The starting design is an antibody Fv modelled against a MerR family transcriptional regulator from Actinomycetes.

Target: MPYMAGPDGAWESDDDAPLYVISVAAELTGLHAQTLRQYDRLGLVSPGRSPGGGRRYSRSDIGMLREVVRLSSFGLGLEGIRAVLELENRITTLQRHNRELQAEIEALRAERDERSRTALVVWRPERRPQRPRRPHSPRTID

Starting design: VH: EVQLQQSGPELVQPGASVKISCKTSGYTFTEHLMHWVKQSHGKSLEWIGGIVAENDETSYKQSFKDKATLTVDKSSSTAYMELNSLTSEDSAVYYCATMQLRYWGQGTLVTVSA VL: DILLTQSPAILSVSPGERVSFSCRASQSVVDFLHWFQQRINGSPRLLIEYATSLASGIPSRFSGSGSGTDFTLTINSVESEDIADYYCQQQFDLPFTFGSGTKLEIK

Backbone model:
């Protein structure tokens, strides 16, 4: 499986790197290798592949497999587990998008504040020397 | 019955190499990770690494990456660990183990003497 | 690397007493924590897998408890054949790691 790389490689998580052959993944999850193959065939958890065609599981895949084991212990069938995993993925995507939007809002606010600060510098605001403009009368200002 | 039979004790000089064997029977050798574990005098157990017999892929603990080399011979269902550039700190009992550490060999004592 | 801290280093008890072994992990290993027995001159022997499950062929006087970071192995009534070193081992992340062990002695 190709890994995702950001502009500086820092966006690619070690958690998505294909690290573990199926027998190591089986040991890290407590599942049998045949169960891991079945989950791949069913599209429940699908690892990457090596150039030789062998399955390679990432840390993220191990985490997902552990979640499958946990949900199965609650008595969910495979389709129930699939539905929960899809909803969890959807939540993660929405949370990432929310953070991106919040960062964009903060950037726009900072840009607005810089324009206001720049205008005040050019104009040279009276506030610095003028605490005493007989303060009783600032007409409500924004 | 799952059995892992290791090669006998080794007494070696510093700087030499040693190759320990682990002959297996009673299970499908290619389906399971073979682990190697070091036990120093003074009793710590330390995971060295593992090898997947199916495709010869290895995982090593970082501290053993330049010390140990894991190989297998599928035709004889035998795993091997070679230790190089031996020092007194390599004196230990070495175990092979498989099936998620459920089955262990009897251990191989390696003694590095000046 | 996940550090497993076992305490105490040595337990001395009389036959028939209940004894407990402690293992603490430096981060959560959920229930991927196993217990091994090693008698003098012997290989490690799996006792408890996944924190609480008794391995095949192990007497019922052995039991395990805990999850996350704190784990306990218990022998309800110690027998002379239980003289051994006991190790916890985590299977949550590579490299797999073992605790330093607790030696059980019989008075």
């Amino acid at each position: 499986m190709p890994y995702m790389a950001g502009p500086d490689g820092a966006w690619e998580s070690d958690d998505d790197a294909p690290l573990y052959v199926i027998s190591v993944a089986a040991e890290l999850t407590g599942l049998h290798a045949q169960t891991l193959r079945q989950y791949d065939r069913l599209g429940l958890v699908s690892p990457g592949r090596s150039p030789g065609g062998g399955r390679r599981y990432s840390r993220s895949d191990i985490g997902m497999l552990r979640e499958v084991v946990r949900l199965s212990s609650f008595g969910l069938g495979l389709e129930g587990i699939r539905a929960v995993l899809e909803l969890e993925n959807r939540i993660t995507t929405l949370q990432r998008h929310n953070r991106e939007l919040q960062a964009e809002i903060e950037a726009l606010r900072a840009e607005r504040d810089e324009r206001s600060r720049t205008a005040l510098v050019v104009w040279r605001p009276e506030r610095r020397p003028q605490r005493p403009r007989r303060p009783h009368s600032p007409r409500t200002i924004d | 019955e799952v059995q892992l039979q290791q090669s006998g004790p080794e007494l070696v000089q510093p700087g030499a190499s040693v190759k320990i064997s682990c002959k297996t029977s009673g299970y499908t050798f290619t389906e399971h990770l073979m682990h190697w574990v070091k036990q120093s005098h003074g009793k710590s157990l330390e995971w060295i690494g593992g090898i997947v017999a199916e495709n010869d892929e290895t995982s090593y603990k970082q501290s053993f990456k330049d010390k140990a080399t894991l190989t297998v011979d599928k035709s004889s269902s035998t795993a091997y660990m070679e230790l190089n550039s031996l020092t007194s700190e390599d004196s230990a009992v070495y175990y092979c183990a498989t099936m998620q550490l459920r089955y262990w060999g009897q251990g191989t004592l390696v003694t590095v003497s000046a | 690397d996940i550090l497993l801290t076992q305490s105490p280093a040595i337990l001395s008890v009389s036959p028939g007493e209940r004894v407990s072994f402690s293992c603490r992990a430096s981060q959560s290993v959920v229930d991927f924590l196993h217990w091994f027995q090693q008698r003098i001159n012997g290989s490690p022997r799996l006792l408890i897998e996944y924190a609480t499950s008794l391995a095949s062929g192990i007497p019922s006087r052995f039991s395990g408890s805990g999850s996350g970071t704190d784990f306990t192995l218990t022998i309800n009534s110690v027998e002379s054949e239980d003289i051994a070193d006991y190790y916890c081992q985590q299977q949550f992340d590579l490299p797999f790691t073992f605790g330093s062990g607790t030696k059980l002695e019989i008075k």

Numbering runs sequentially along each chain. All structures and mutation effects here come from computation, not from experiment.

The Fv sits on a largely helical patch. Target Glu27 hydrogen-bonds with heavy-chain His35 and Gln100 and light-chain Gln91. Light-chain Phe32 and Phe96 rest against target Leu28, and light-chain Phe32 and Phe92 against target Arg66. Heavy-chain Leu33 and Val52 cover target Val24 and Val21, respectively. Each candidate is compared with the parent, the best design so far.

The first candidate combines heavy-chain H35K with light-chain Q91Y and F92W, and the predicted consequence is weakened binding. No reliable pose emerges, so the new contacts are unknown. Replacing His35 and Gln91 may disturb their hydrogen bonds to target Glu27, and the larger aromatics may not fit.

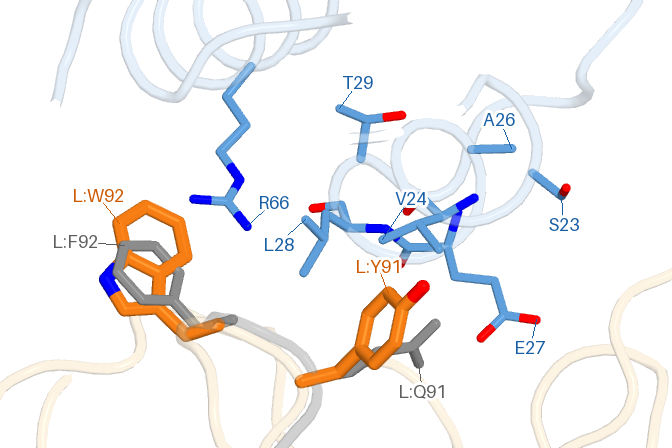
Light-chain Q91Y and F92W are overlaid on the parent's pose near target Glu27 and Arg66, with old side chains gray, new ones orange and target residues blue. Dashes in these pictures mark polar contacts in a single prediction; the text counts only contacts that most of the models share.

If you make heavy-chain T28D with light-chain F32Y and F96Y, predicted binding goes up. Light-chain Tyr96 still lies against target Leu28 and adds a hydrogen bond to Glu27, plausibly the useful change. Light-chain Tyr32 keeps target Thr29 and Arg66 but leaves Leu28, while heavy-chain position 28 makes no lasting contact. This candidate becomes the parent.

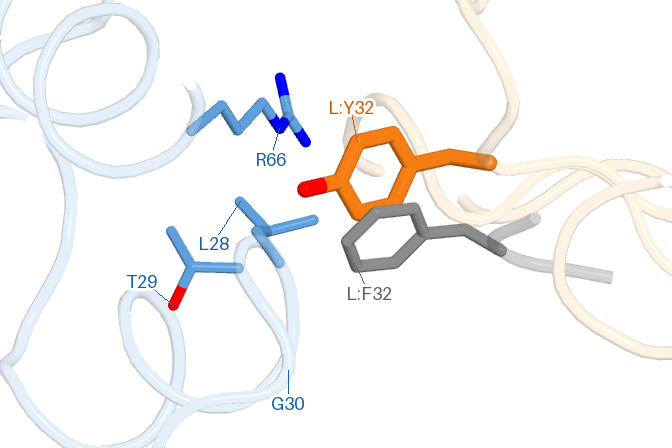
Light-chain F32Y is shown with target Leu28, Thr29 and Arg66.

The variant with heavy-chain T58I and light-chain Y32F and Y96R shows greatly reduced binding in the model. Light-chain Arg96 forms a salt bridge with target Glu27 but gives up the ring's contact with Leu28, suggesting that charge pairing cannot replace that fit. Light-chain Phe32 keeps the same neighbors, and heavy-chain position 58 stays out of contact.

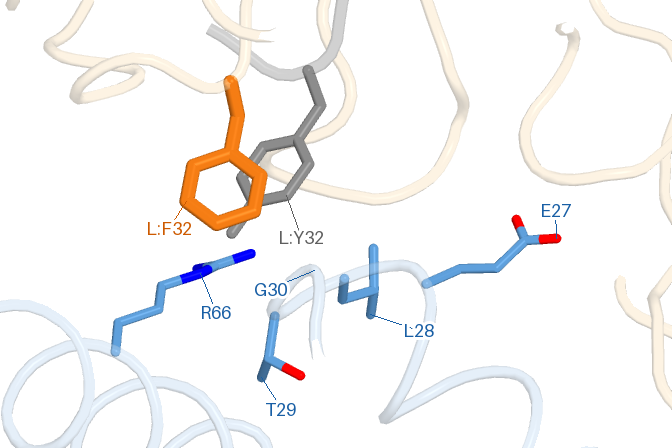
Light-chain Y32F is shown with target Glu27, Thr29 and Arg66.

Heavy-chain L33K with light-chain S28E and F92M leaves the computed hold on the target much looser. The model finds no dependable pose. Lysine brings charge to where leucine met target Ser23 and Glu27, and methionine removes the ring beside target Arg66; either could be costly. Light-chain Ser28 has no regular partner to lose.

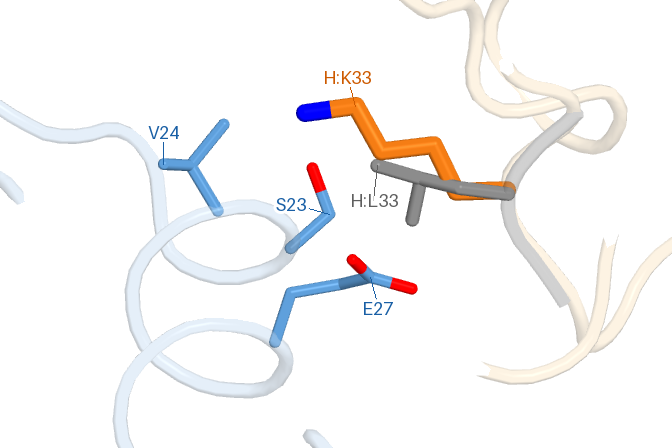
Heavy-chain L33K is overlaid on the parent's pose beside target Ser23, Val24 and Glu27.

After heavy-chain E57H and light-chain F92L and L94I, the Fv is expected to bind far more loosely. It adopts a different pose. Light-chain position 92 trades target Arg66 for Val69, and position 94 trades Tyr20 and Val24 for Trp11. Heavy-chain His57 leaves target Val21 and only grazes Ala10 and Trp11. Keeping side chains hydrophobic does not ensure the same fit.

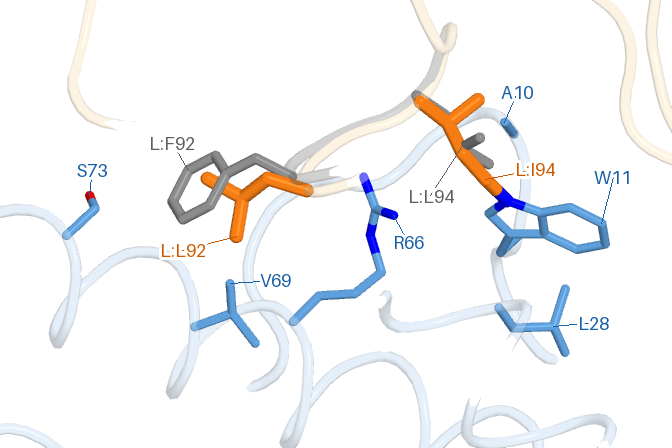
Light-chain L94I and F92L are shown near target Trp11, Arg66 and Val69, with the parent overlaid on the new pose.

For the variant with heavy-chain D56G and light-chain S53K, predicted affinity holds about steady. Neither position consistently touches the target before or after, which probably explains why the charge changes matter little. The parent is retained.

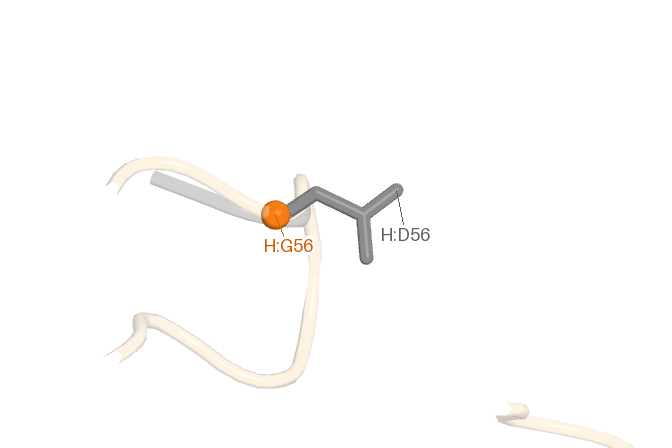
Heavy-chain D56G is shown with the parent overlaid on the new pose and no target residue close enough to draw.

The modelled consequence of heavy-chain Q100G with light-chain V30E is strengthened binding. Where glutamine leaned on target Glu27, glycine hydrogen-bonds to it through the backbone, and heavy-chain His35 now presses against it too. Removing the side chain may let Glu27 settle in. Light-chain Glu30 just brushes target Arg66, a favorable charge match. Both mutations carry forward.

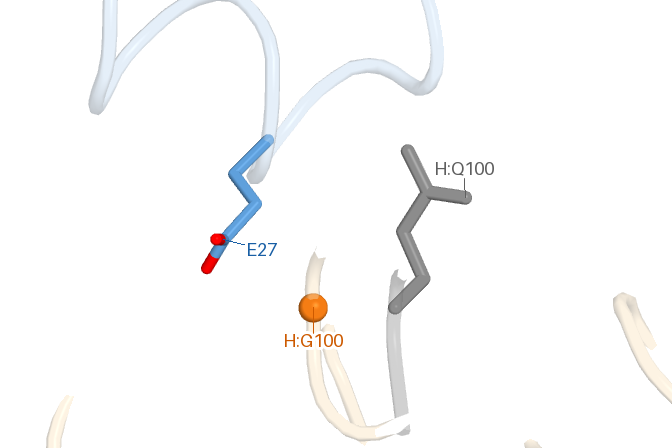
Heavy-chain Q100G is shown beside target Glu27.

If you make light-chain Y32E and F92G, computed binding goes down sharply. No convincing pose remains. In the parent, both rings lie against target Arg66, and light-chain Tyr32 hydrogen-bonds to the backbone of target Thr29. An acidic side chain near the arginine apparently cannot make up for losing both rings.

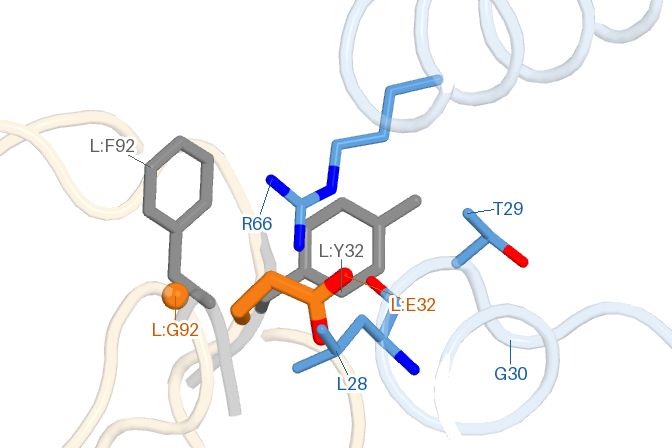
Light-chain Y32E and F92G are overlaid on the parent's pose near target Thr29 and Arg66.

The light-chain D31I, D93E and P95I variant shows improved predicted binding. The contacts do not readily explain this. Light-chain position 93 loses its hydrogen bond to target Tyr20 and salt bridge with Arg59, now only skimming Leu28, and neither isoleucine makes steady contact. Light-chain Tyr50 does regain its starting contact with target Gly30. This candidate becomes the parent.

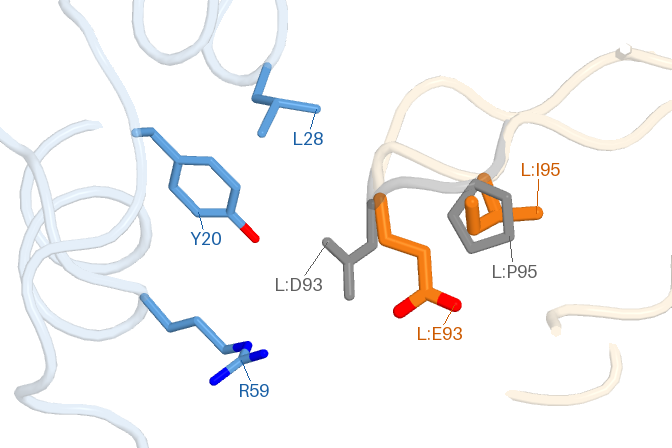
Light-chain D93E and P95I are shown with target Tyr20, Leu28 and Arg59.

Heavy-chain V52A and G100Q with light-chain Y50R leave the modelled grip looser. Heavy-chain Ala52 scarcely reaches target Val21, while light-chain Arg50 loses target Gly30 and light-chain Tyr96 loses Leu28. Heavy-chain Gln100 hydrogen-bonds to the backbone of target Ala26, and heavy-chain Glu31 gains a salt bridge with target Arg37, but these gains seem not to repay the lost packing.

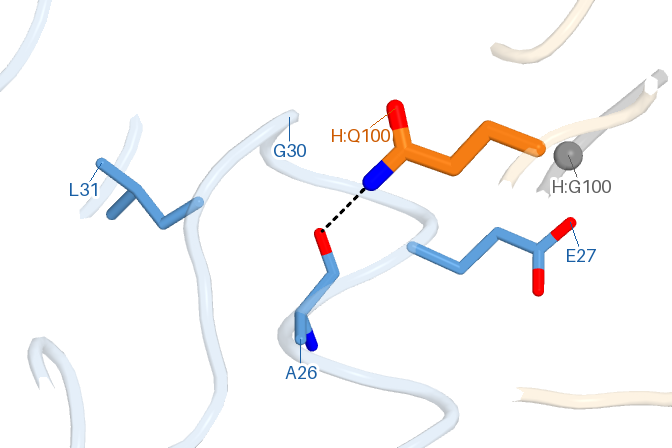
Heavy-chain G100Q is shown with target Ala26, Glu27 and Gly30.

After heavy-chain L33I and N55L with light-chain Y96F, predicted binding is much weaker. The pose shifts. Without a hydroxyl, light-chain Phe96 cannot hydrogen-bond to target Glu27, and it also loses Leu28. Heavy-chain Ile33 moves from target Ser23 toward Glu27, and Leu55 settles against target Val21. The lost hydrogen bond is a plausible cause, though not isolated.

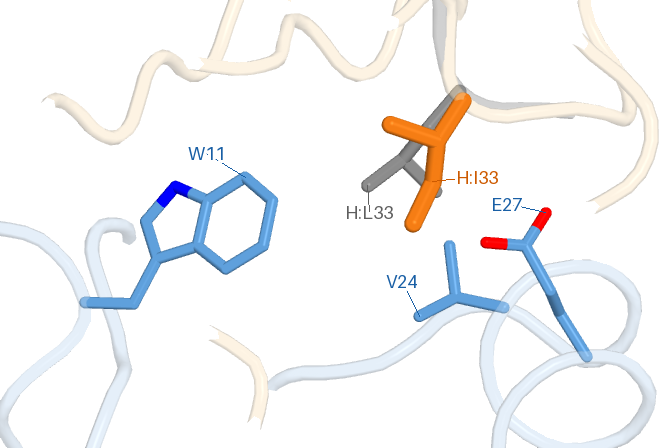
Heavy-chain L33I is shown near target Val24 and Glu27, with the parent overlaid on the new pose.

For the variant with heavy-chain N55F and light-chain E30V and Y32F, expected affinity declines steeply. The Fv docks differently, with heavy-chain Phe55 on target Leu19 and light-chain Val30 on target Arg70. Light-chain Phe32 reaches target Val69 but loses the hydrogen bond to Thr29. Added hydrophobic contact seems a poor exchange for the parent's arrangement.

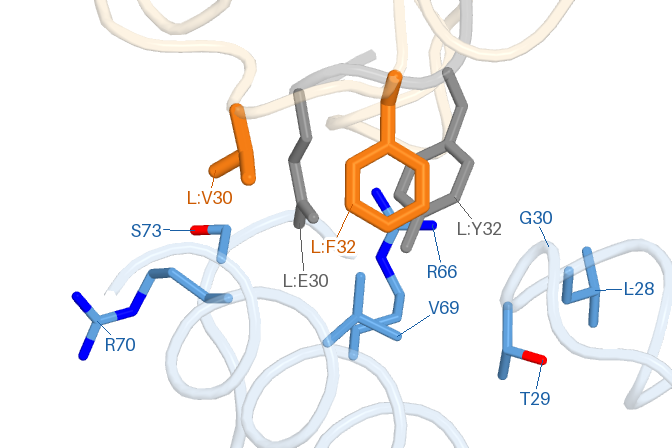
Light-chain Y32F and E30V are shown with target Thr29, Arg66, Val69 and Arg70.

Heavy-chain G100Q with light-chain Y32F has the predicted consequence of weakened binding. These reversions remove the hydrogen bonds to target Glu27 and Thr29, respectively, although both residues still touch the target. Heavy-chain His35 also loses its packing against Glu27. This supports the glycine and tyrosine as a pair, without separating their contributions.

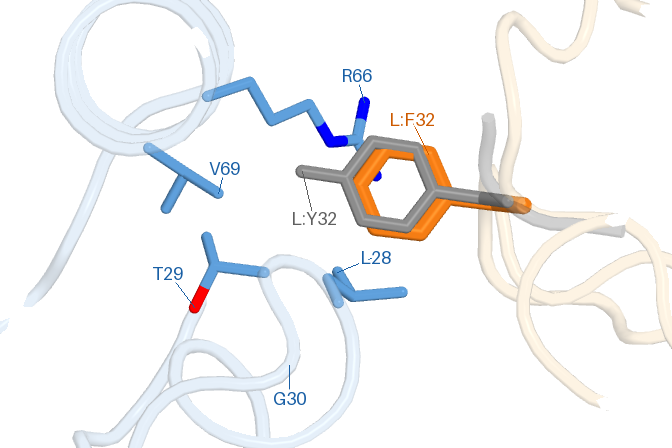
Light-chain Y32F is shown with target Thr29, Arg66 and Val69.

If you make heavy-chain H35N, V52Y and G100R, modelled binding goes down. Asn35 keeps the hydrogen bond to target Glu27, but Arg100 lies against Glu27 without glycine's backbone bond. Tyr52 leaves target Val21 for Ser23, Ala26 and Ala33. The pose shifts, perhaps from the added bulk: heavy-chain Glu54 gains a salt bridge with target Arg37, but Glu57 loses its own with target Arg56, and Leu33 loses target Ser23 and Val24.

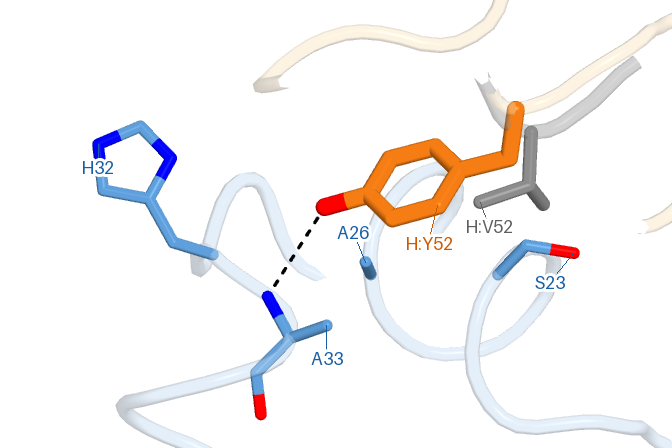
Heavy-chain V52Y is shown near target Ser23, Ala26 and Ala33, with the parent overlaid on the new pose.

The best design overall carries heavy-chain T28D and Q100G with light-chain V30E, D31I, F32Y, D93E, P95I and F96Y. It has a confidently modelled interface and is predicted to bind far better than the start.

Final design: VH: EVQLQQSGPELVQPGASVKISCKTSGYDFTEHLMHWVKQSHGKSLEWIGGIVAENDETSYKQSFKDKATLTVDKSSSTAYMELNSLTSEDSAVYYCATMGLRYWGQGTLVTVSA VL: DILLTQSPAILSVSPGERVSFSCRASQSVEIYLHWFQQRINGSPRLLIEYATSLASGIPSRFSGSGSGTDFTLTINSVESEDIADYYCQQQFELIYTFGSGTKLEIK

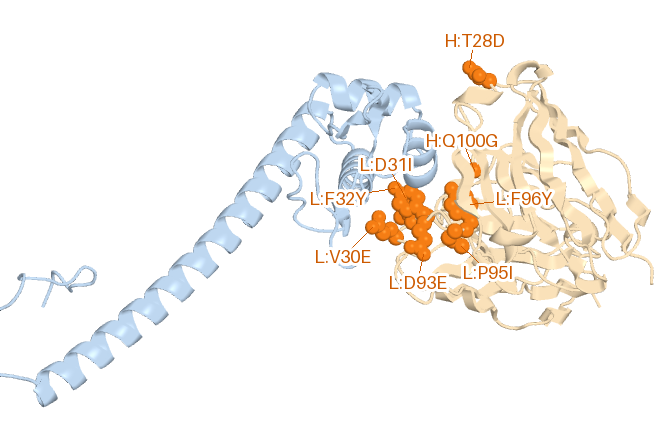
The final complex is shown with the target pale blue, the binder pale orange and mutated side chains as orange spheres.

The predictions favor surrounding target Glu27 with hydrogen-bond partners: histidine at heavy-chain 35, a glycine backbone at heavy-chain 100, glutamine at light-chain 91 and tyrosine at light-chain 96, whose ring also covers target Leu28. They favor aromatics against target Arg66, with phenylalanine at light-chain 92 and a tyrosine at light-chain 32 that also bonds to target Thr29. Light-chain Tyr50 covers target Gly30, modest hydrophobic residues at heavy-chain 33 and 52 suit target Val24 and Val21, and heavy-chain Glu57 pairs with target Arg56.

Since the mutations come in groups, individual roles remain inferences. The models suggest avoiding long side chains at heavy-chain 100, removing the light-chain tyrosine hydroxyls, or trading interface rings for charged or smaller residues, even when a new salt bridge results.